Client: The target is clostripain from Sphingobacterium.

Target sequence: MQKTLLYPLFFLTLLFAACGKSKLEPEAKQKFRTVLVYLAANNSLEEEAYKNMRQMEDAIGDIDGNLIVYTRLPNEKPALYEVSKTNSGQGDFKKIKDYFPHSSSDPTIMKSVINEVQSLYPAESYGLILWSHATGWIPASQGGIKLRSFGDDDGHVMDITDLNNALPNNFDFIMFDACSMASTEVLYEIKDKAKYFIASPGEVVSNGMPYDKITNDLFLPGSEGYKAIAKKYFDHYNSLSGLNQSATISVIKADQLQELATQTKITLQSQPPLYTDFNRNNIQRMDFDRFGNPLIAFDFLDFLNQNYNNNPNYQKTKTSLEKATLYKANTQFFNGFEIKTNSGLTCYIPSSENAGPAHTFYKTLKWYKDSGFDSLF

Starting minibinder: MIPMLDEEDLTPEQLKIYHEIQAEYARLEKEADELILQGKLGSQAYKEAKAEYQGWKKKYEALYKDVRK

Predicted structure:
Amino acid sequence: MQKTLLYPLFFLTLLFAACGKSKLEPEAKQKFRTVLVYLAANNSLEEEAYKNMRQMEDAIGDIDGNLIVYTRLPNEKPALYEVSKTNSGQGDFKKIKDYFPHSSSDPTIMKSVINEVQSLYPAESYGLILWSHATGWIPASQGGIKLRSFGDDDGHVMDITDLNNALPNNFDFIMFDACSMASTEVLYEIKDKAKYFIASPGEVVSNGMPYDKITNDLFLPGSEGYKAIAKKYFDHYNSLSGLNQSATISVIKADQLQELATQTKITLQSQPPLYTDFNRNNIQRMDFDRFGNPLIAFDFLDFLNQNYNNNPNYQKTKTSLEKATLYKANTQFFNGFEIKTNSGLTCYIPSSENAGPAHTFYKTLKWYKDSGFDSLF
Amino acid sequence: MIPMLDEEDLTPEQLKIYHEIQAEYARLEKEADELILQGKLGSQAYKEAKAEYQGWKKKYEALYKDVRK
């Protein structure tokens, strides 16, 4: 008797092979959800990846789904695992396969892994966790600091346009366990790929998502599950002290992002382009490794409020973001820096300080034209 | 990402350093915000605040490395 899912049975009951009680189980039903955790960890986060995997293993319960983990780790073959609760009641990582050496930041590889997982573990719903270093929309070639857009495979990274090309359009949710991915630029680029996004406007501290608290919630139906994950993330870090009391999190409805872009465009185009030289000094930054980071992540509504507050369309733009935002939360401080405002998404604010390759790349983004940022630079 | 240190994993000496870093981050944020409000983003004073922050960040990273071994 062959089964698609192989549980480590410490006994093969009952035989018989040739036979068995019919018995063995009811015919397996298609699971509600398959979640792929894409651990792109051939970088400085190796130990954090193992901690998060341990948390998934320890926490996994009786889910209506398949928890699948792709790993790319230093000095290891890339691999695919299924995470499930064993007959003894303990969680386990069962290796499904090794891959030949490759880069987890190669969009052809990411597409292939996603397609393989969905083929091996068909379900009614699909979720994706993208786990790695990230710096949002800004491409790897910008400046002299470690910029990654998404991913880091021994220095190889993936720009968000390549990420968009790697993703199928059938996810119910995509969660970023990665810094700075809740931006208008990032989420608008990939808006057709998922119904919901769970991501942080600011950085994520190295411990990442609390998989010991949220692993089973990945398999809750509906958007209340996504809110529960985001709330548990916030509550976890908000319960800490000192520099560790550091979280921002957003749950974004992808189908509302087109209207956000439309309303933003109306707001930006209804005023003269005098705002091409913006004063960024008093606008809430969402980069909390301050002084060393490029100034590329500002609170979206703080930008609009300070530069367009008398604009007749500002309130419609604000409302459109509020409609897109299923949940948002932030700690009072992040890395010791105060969070004074949090609208749930960041944006870039044009400045000559960031001119050159970053602006060239920004102009290739869907957000640039559709939001009216093409009237600014 | 920002390296995370659990206070429970720190020795009393390490915890003292951790709290000193936290206090210096807060001081430097206030100083930098005042300089930015004065239009001094490119000033020598701002460059000095940035360099001082990087020094404290290096201490934090060293503490993080020590705790993880």
């Amino acid at each position: 008797m062959q089964k698609t899912l192989l549980y480590p049975l410490f006994f093969l009951t009952l035989l018989f092979a040739a036979c068995g009680k019919s018995k063995l189980e009811p015919e397996a039903k298609q699971k509600f959800r398959t979640v792929l955790v894409y651990l792109a960890a051939n970088n400085s986060l190796e130990e954090e990846a193992y901690k998060n995997m341990r948390q998934m293993e320890d926490a996994i319960g009786d889910i209506d789904g398949n928890l699948i983990v792709y790993t790319r780790l230093p000095n290891e073959k890339p691999a695919l695992y299924e995470v499930s609760k064993t007959n003894s009641g303990q969680g386990d990582f069962k290796k499904i396969k090794d891959y030949f050496p490759h880069s987890s930041s190669d969009p052809t590889i990411m597409k292939s892994v996603i397609n393989e997982v969905q083929s091996l573990y068909p379900a009614e719903s699909y979720g994706l966790i993208l786990w790695s270093h990230a710096t949002g929309w800004i491409p790897a070639s910008q400046g002299g600091i470690k910029l990654r857009s998404f991913g880091d495979d021994d220095g190889h990274v993936m720009d968000i346009t390549d990420l968009n090309n790697a993703l199928p359009n059938n996810f119910d949710f995509i969660m970023f366990d990665a810094c700075s991915m809740a931006s208008t630029e990032v989420l608008y680029e990939i808006k057709d790929k998922a119904k919901y996004f769970i991501a942080s406007p600011g950085e994520v501290v190295s411990n990442g998502m609390p998989y010991d608290k949220i692993t089973n919630d990945l398999f809750l139906p509906g958007s209340e599950g996504y809110k529960a994950i985001a709330k548990k993330y916030f509550d976890h870090y908000n319960s800490l002290s000192g520099l560790n009391q550091s979280a921002t999190i957003s749950v974004i409805k992808a189908d509302q992002l087109q209207e956000l872009a439309t309303q933003t465009k109306i707001t930006l185009q209804s005023q003269p382009p005098l705002y091409t030289d913006f004063n960024r000094n008093n606008i809430q930054r969402m980069d909390f490794d301050r002084f060393g980071n490029p100034l590329i992540a500002f609170d979206f509504l703080d930008f609009l409020n300070q530069n367009y507050n008398n604009n007749p369309n500002y309130q419609k733009t604000k409302t459109s973001l509020e409609k897109a935002t299923l949940y948002k939360a932030n700690t009072q401080f992040f890395n010791g820096f105060e969070i004074k405002t949090n609208s749930g998404l960041t944006c870039y604010i044009p400045s000559s300080e960031n001119a050159g390759p970053a602006h060239t790349f920004y102009k290739t983004l869907k957000w640039y034209k559709d939001s009216g940022f093409d009237s600014l630079f | 990402m920002i390296p995370m240190l659990d206070e429970e994993d720190l020795t009393p000496e390490q915890l003292k350093i951790y709290h000193e870093i936290q206090a210096e981050y807060a001081r430097l944020e206030k100083e930098a915000d005042e300089l930015i409000l004065q239009g001094k983003l490119g000033s020598q004073a701002y460059k000095e605040a940035k360099a001082e922050y990087q020094g404290w960040k290096k201490k934090y990273e060293a503490l993080y490395k020590d705790v993880r071994k």

Consultant: Every structure and outcome here is a computed prediction, with no experiment to confirm it.

Client: The first mutation is L41N, at a binder loop leucine that grazes target N281 and E353. What does it do to the interaction?

Consultant: It tightens the predicted interaction, and this mutant becomes the baseline. The asparagine only brushes N281, which explains little. Elsewhere, binder D6 gains a salt bridge with target K51, while some contacts with target N335 and D289 disappear.

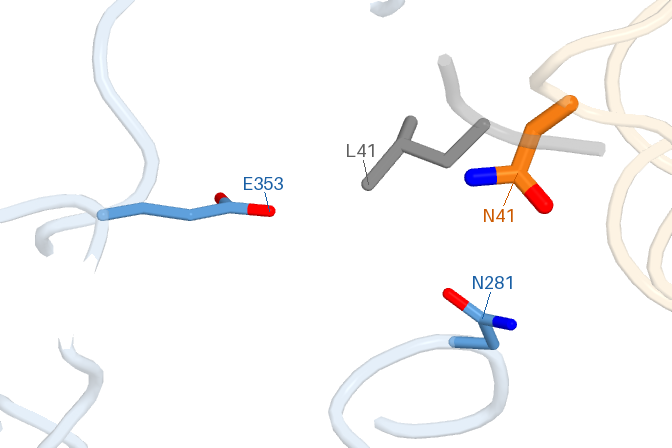
Binder L41N near target N281 and E353, with the old side chain gray, the new one orange and target residues blue. Only one of the repeated predictions is pictured each time, with dashes for its possible hydrogen bonds; the discussion ignores those that don't recur across predictions.

Client: In the binder's first helix, E29 forms a salt bridge with target R290 and rests against F337. Is E29Q an upgrade or a downgrade?

Consultant: Neither; a sideways move in predicted binding, so the baseline stays. Glutamine keeps the F337 contact without the salt bridge, suggesting that this charge pair adds little.

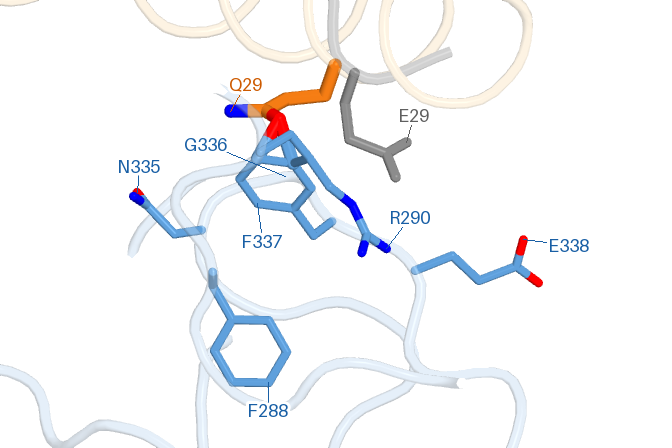
Binder E29Q beside target R290 and F337.

Client: Binder Q22 lies against target G242 and L243, and binder Y46, in the second helix, against target F291. What is expected for binding with Q22I plus Y46M?

Consultant: Decline. The baseline stands. The mutant has no reliably predicted placement, so its contacts cannot be read. Losing either a polar amide or an aromatic ring could be responsible.

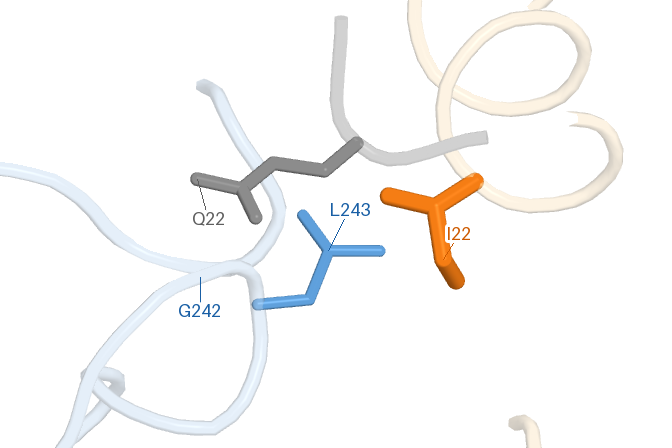
Binder Q22I with target G242 and L243.

Client: K30, in the binder's first helix, makes no consistent target contact. What's the verdict on K30H?

Consultant: Favorable: much stronger predicted binding, and a new baseline. Histidine hydrogen-bonds to the backbone of target G336 and packs against G336 and F337. Its compact, polar ring probably suits this loop better than a flexible lysine. Binder Y18 and Q22 also gain hydrogen bonds to target N244, and binder L28 meets target F291.

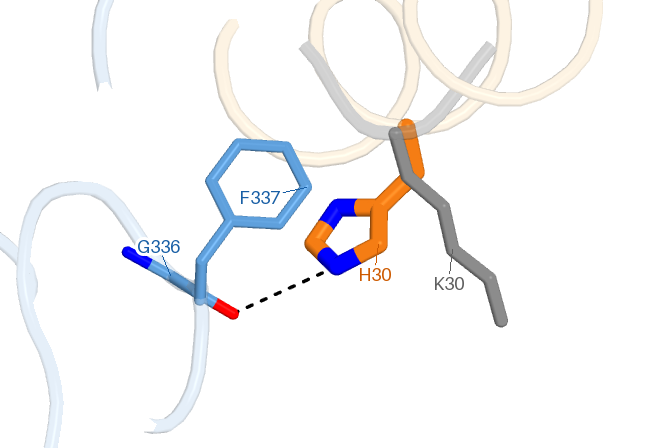
Binder K30H by target G336 and F337, with the old binder overlaid on the new pose.

Client: In the binder's opening loop, the L5 backbone bonds to target N244, while D6 pairs with target K51 and hydrogen-bonds to N207. On the binder's helices, L28 and Y53 touch target F291. What do L5V, D6E, L28A and Y53F together do to the interaction?

Consultant: They loosen it greatly in the prediction, so none is kept. Binder V5, E6 and F53 preserve their predecessors' contacts, but A28 loses target F291. The binder shifts, and its Y18 and Q22 lose their bonds to target N244. Shortening the leucine may remove useful packing, though no mutation is isolated.

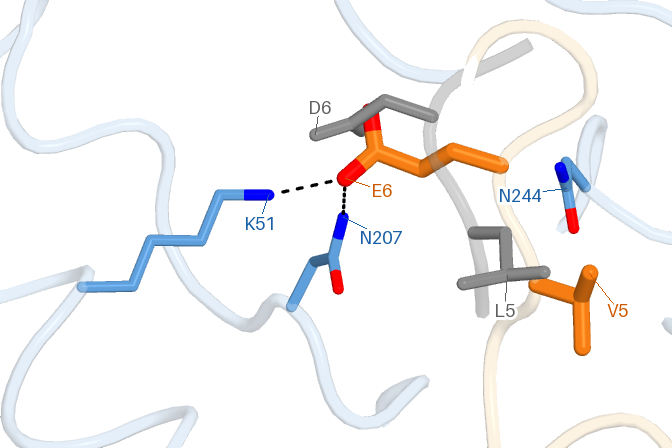
Binder D6E and L5V with target K51, N207 and N244.

Client: The next mutant combines E29F, I36A, L37K and Y46F. Binder E29 hydrogen-bonds to target N335 and the R290 backbone, touches F291 and F337, and sits near the like-charged D289. Binder I36 contacts target R290, P294 and L295, and binder L37 meets target N281. Binder Y46 touches target F291 and bonds to the R290 backbone. Upgrade or downgrade?

Consultant: A large predicted downgrade, leaving the baseline unchanged. On the binder, F29 and F46 still pack but lack the hydrogen bonds, A36 loses the isoleucine's packing, and K37 brings its positive charge near target K340. Any of these could contribute.

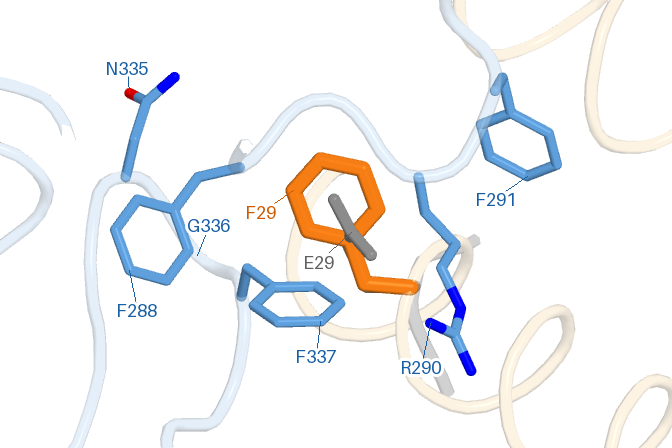
Binder E29F among target R290, F291, N335 and F337, with the old binder overlaid on the new pose.

Client: Binder D33, in the first helix, forms salt bridges with target R285 and R290 and touches F337. A verdict on the expected effect of D33P on binding?

Consultant: Decline. It is a steep one, and the baseline keeps D33. No trustworthy pose emerges. Proline removes the charge that suits both arginines and tends to disrupt helices, so either effect may matter.

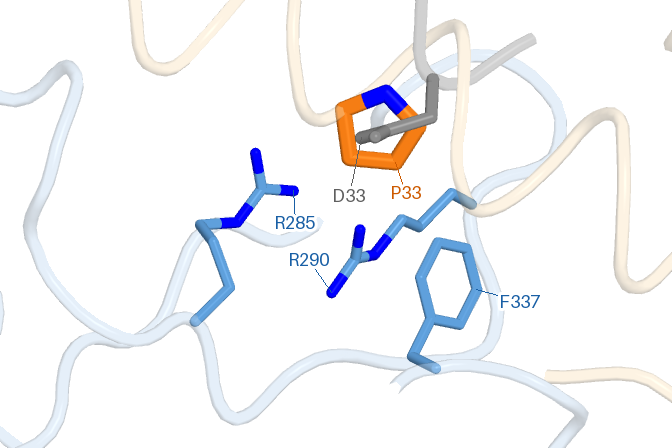
Binder D33P with target R285, R290 and F337.

Client: Binder M1 contacts target E203, D289, F334 and N335, while Y64, in the binder's second helix, only skims target E47. What's the verdict on M1R with Y64K?

Consultant: Favorable: stronger predicted binding, so both enter the baseline. Binder R1 occupies a different patch, including target L45, W131 and C179, and forms a salt bridge with D177. Binder K64 lies against target E47 and pairs with E48. Both new charges find acidic partners, so this mutant alone cannot divide the credit.

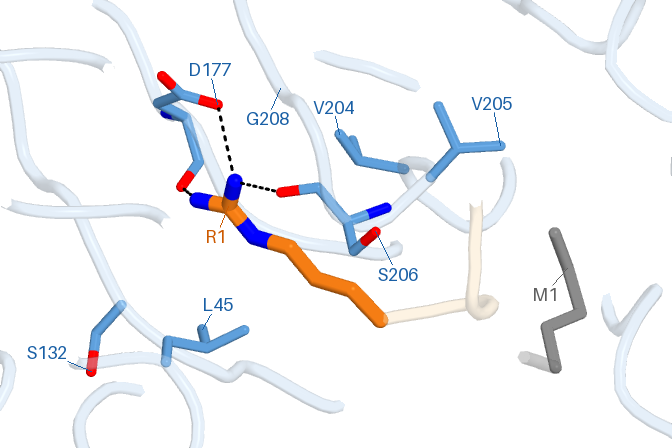
Binder M1R near target L45, D177 and S206, with the old binder overlaid on the new pose.

Client: R1M replaces that arginine, the partner of target D177, with methionine again. What happens to the interaction?

Consultant: Nothing notable; the predicted interaction holds, and the baseline retains R1. Methionine settles against target L45, H133 and S206. The D177 salt bridge seems dispensable, which points to Y64K as the likelier source of the previous gain.

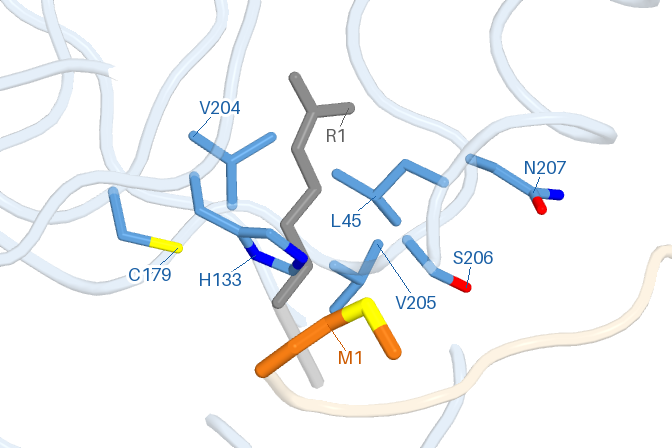
Binder R1M with target L45, H133 and S206.

Client: Binder D6 pairs with target K51 and bonds to N207, and binder I36 nestles against target R290, P294 and L295. Is D6L plus I36Y an upgrade or a downgrade?

Consultant: A severe downgrade in modelled binding, so neither is adopted. Leucine touches N207 but cannot supply the salt bridge or hydrogen bond, and tyrosine keeps only L295. Lost polar pairing, a poorly fitting ring or both could explain it.

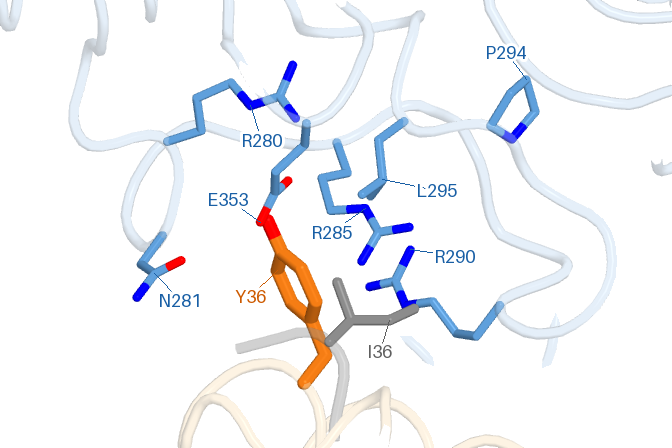
Binder I36Y near target R290, P294 and L295.

Client: Binder A32, in the first helix, sits against target F291. What is the predicted binding consequence of A32G?

Consultant: Decline. Alanine stays in the baseline. Glycine hardly reaches F291, and losing the methyl group probably costs both packing and helix stability.

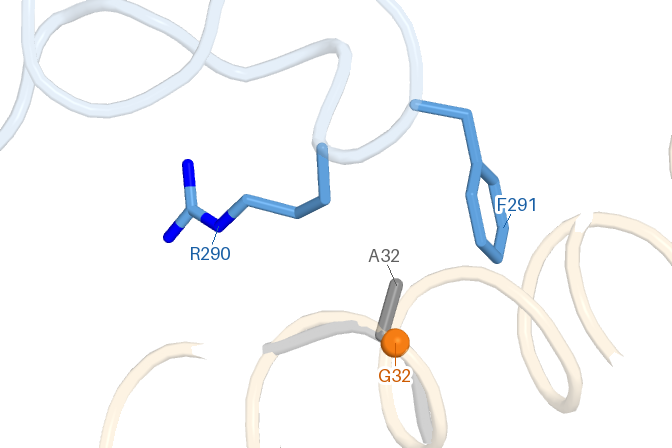
Binder A32G beside target R290 and F291.

Client: Now take R1M, Y25F, E29Q and N41L together. Binder R1 pairs with target D177, binder Y25 has no stable contact, and binder N41 grazes target P294. Binder E29 bonds to the target's R290 backbone and touches F291, F337 and the negatively charged D289. What's the verdict?

Consultant: Favorable: stronger computed binding, making this the baseline. Binder Q29 keeps those contacts and replaces the charge repulsion with a hydrogen bond to D289. Binder L41 packs against target P294, binder F25 brushes target L243, and binder M1 meets target L45, H133 and S206.

Relief of repulsion is plausible, but E29Q alone is neutral on an earlier baseline. R1M alone is also neutral, and N41L reverses an earlier gain. The benefit may depend on context or involve Y25F.

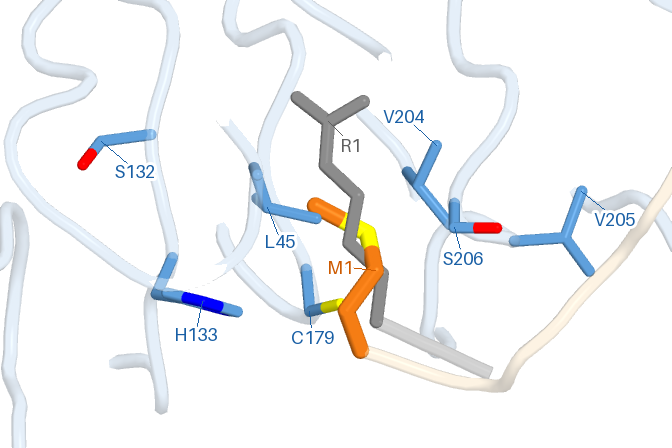
Binder R1M among target L45, H133, C179 and S206.

Client: Near the end of the binder's second helix, R68 forms a salt bridge with target E47. What does R68F do to the interaction?

Consultant: Nothing notable; predicted binding holds, and the baseline keeps R68. Phenylalanine lies against target E47 and K51, while binder K64 gains contacts with target S44 and E48, perhaps offsetting the lost charge pair.

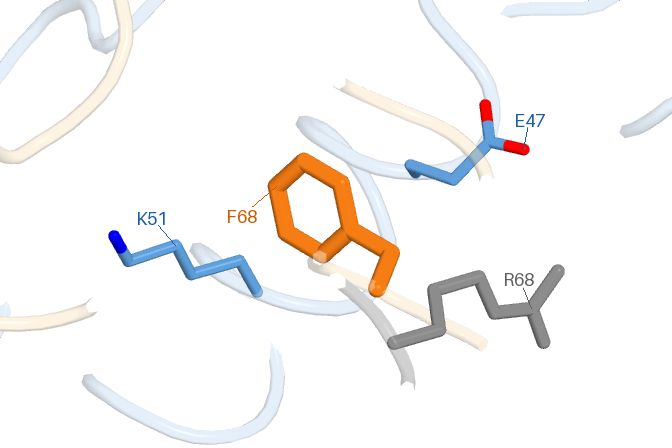
Binder R68F with target E47 and K51.

Client: Which design is best overall?

Consultant: The current baseline, which differs from the start by Y25F, E29Q, K30H and Y64K and is predicted to bind far better.

Its sequence: MIPMLDEEDLTPEQLKIYHEIQAEFARLQHEADELILQGKLGSQAYKEAKAEYQGWKKKYEALKKDVRK

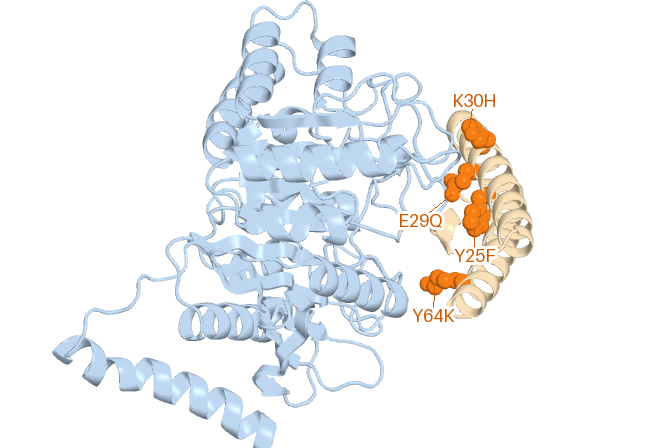
The final complex, with the target pale blue, the binder pale orange and side chains that differ from the start as orange spheres.

Client: What does this target want from a binder?

Consultant: The predictions favor close packing around target F291, supplied by binder L28, Q29, A32, Y46 and Y53. Nearby, they favor histidine at binder position 30 against target G336 and F337, an acid at 33 facing target R285 and R290, and probably a branched aliphatic side chain at 36. Binder position 29 accepts glutamate or glutamine.

The binder's opening loop holds on through I2 and M4, which pack and make backbone bonds to target S206, while binder Y18 and Q22 hydrogen-bond to target N244. Complementary charges also appear useful, with binder D6 facing target K51 and binder K64 facing target E48. Binder position 1 tolerates methionine or arginine, and 68 arginine or phenylalanine.

The predictions argue against proline at binder position 33 and glycine at 32. Less certainly, because these mutations come in groups, they discourage shrinking L28, resizing I36, putting a positive charge at 37, or stripping the polar groups from D6, Q22, Q29 and Y46.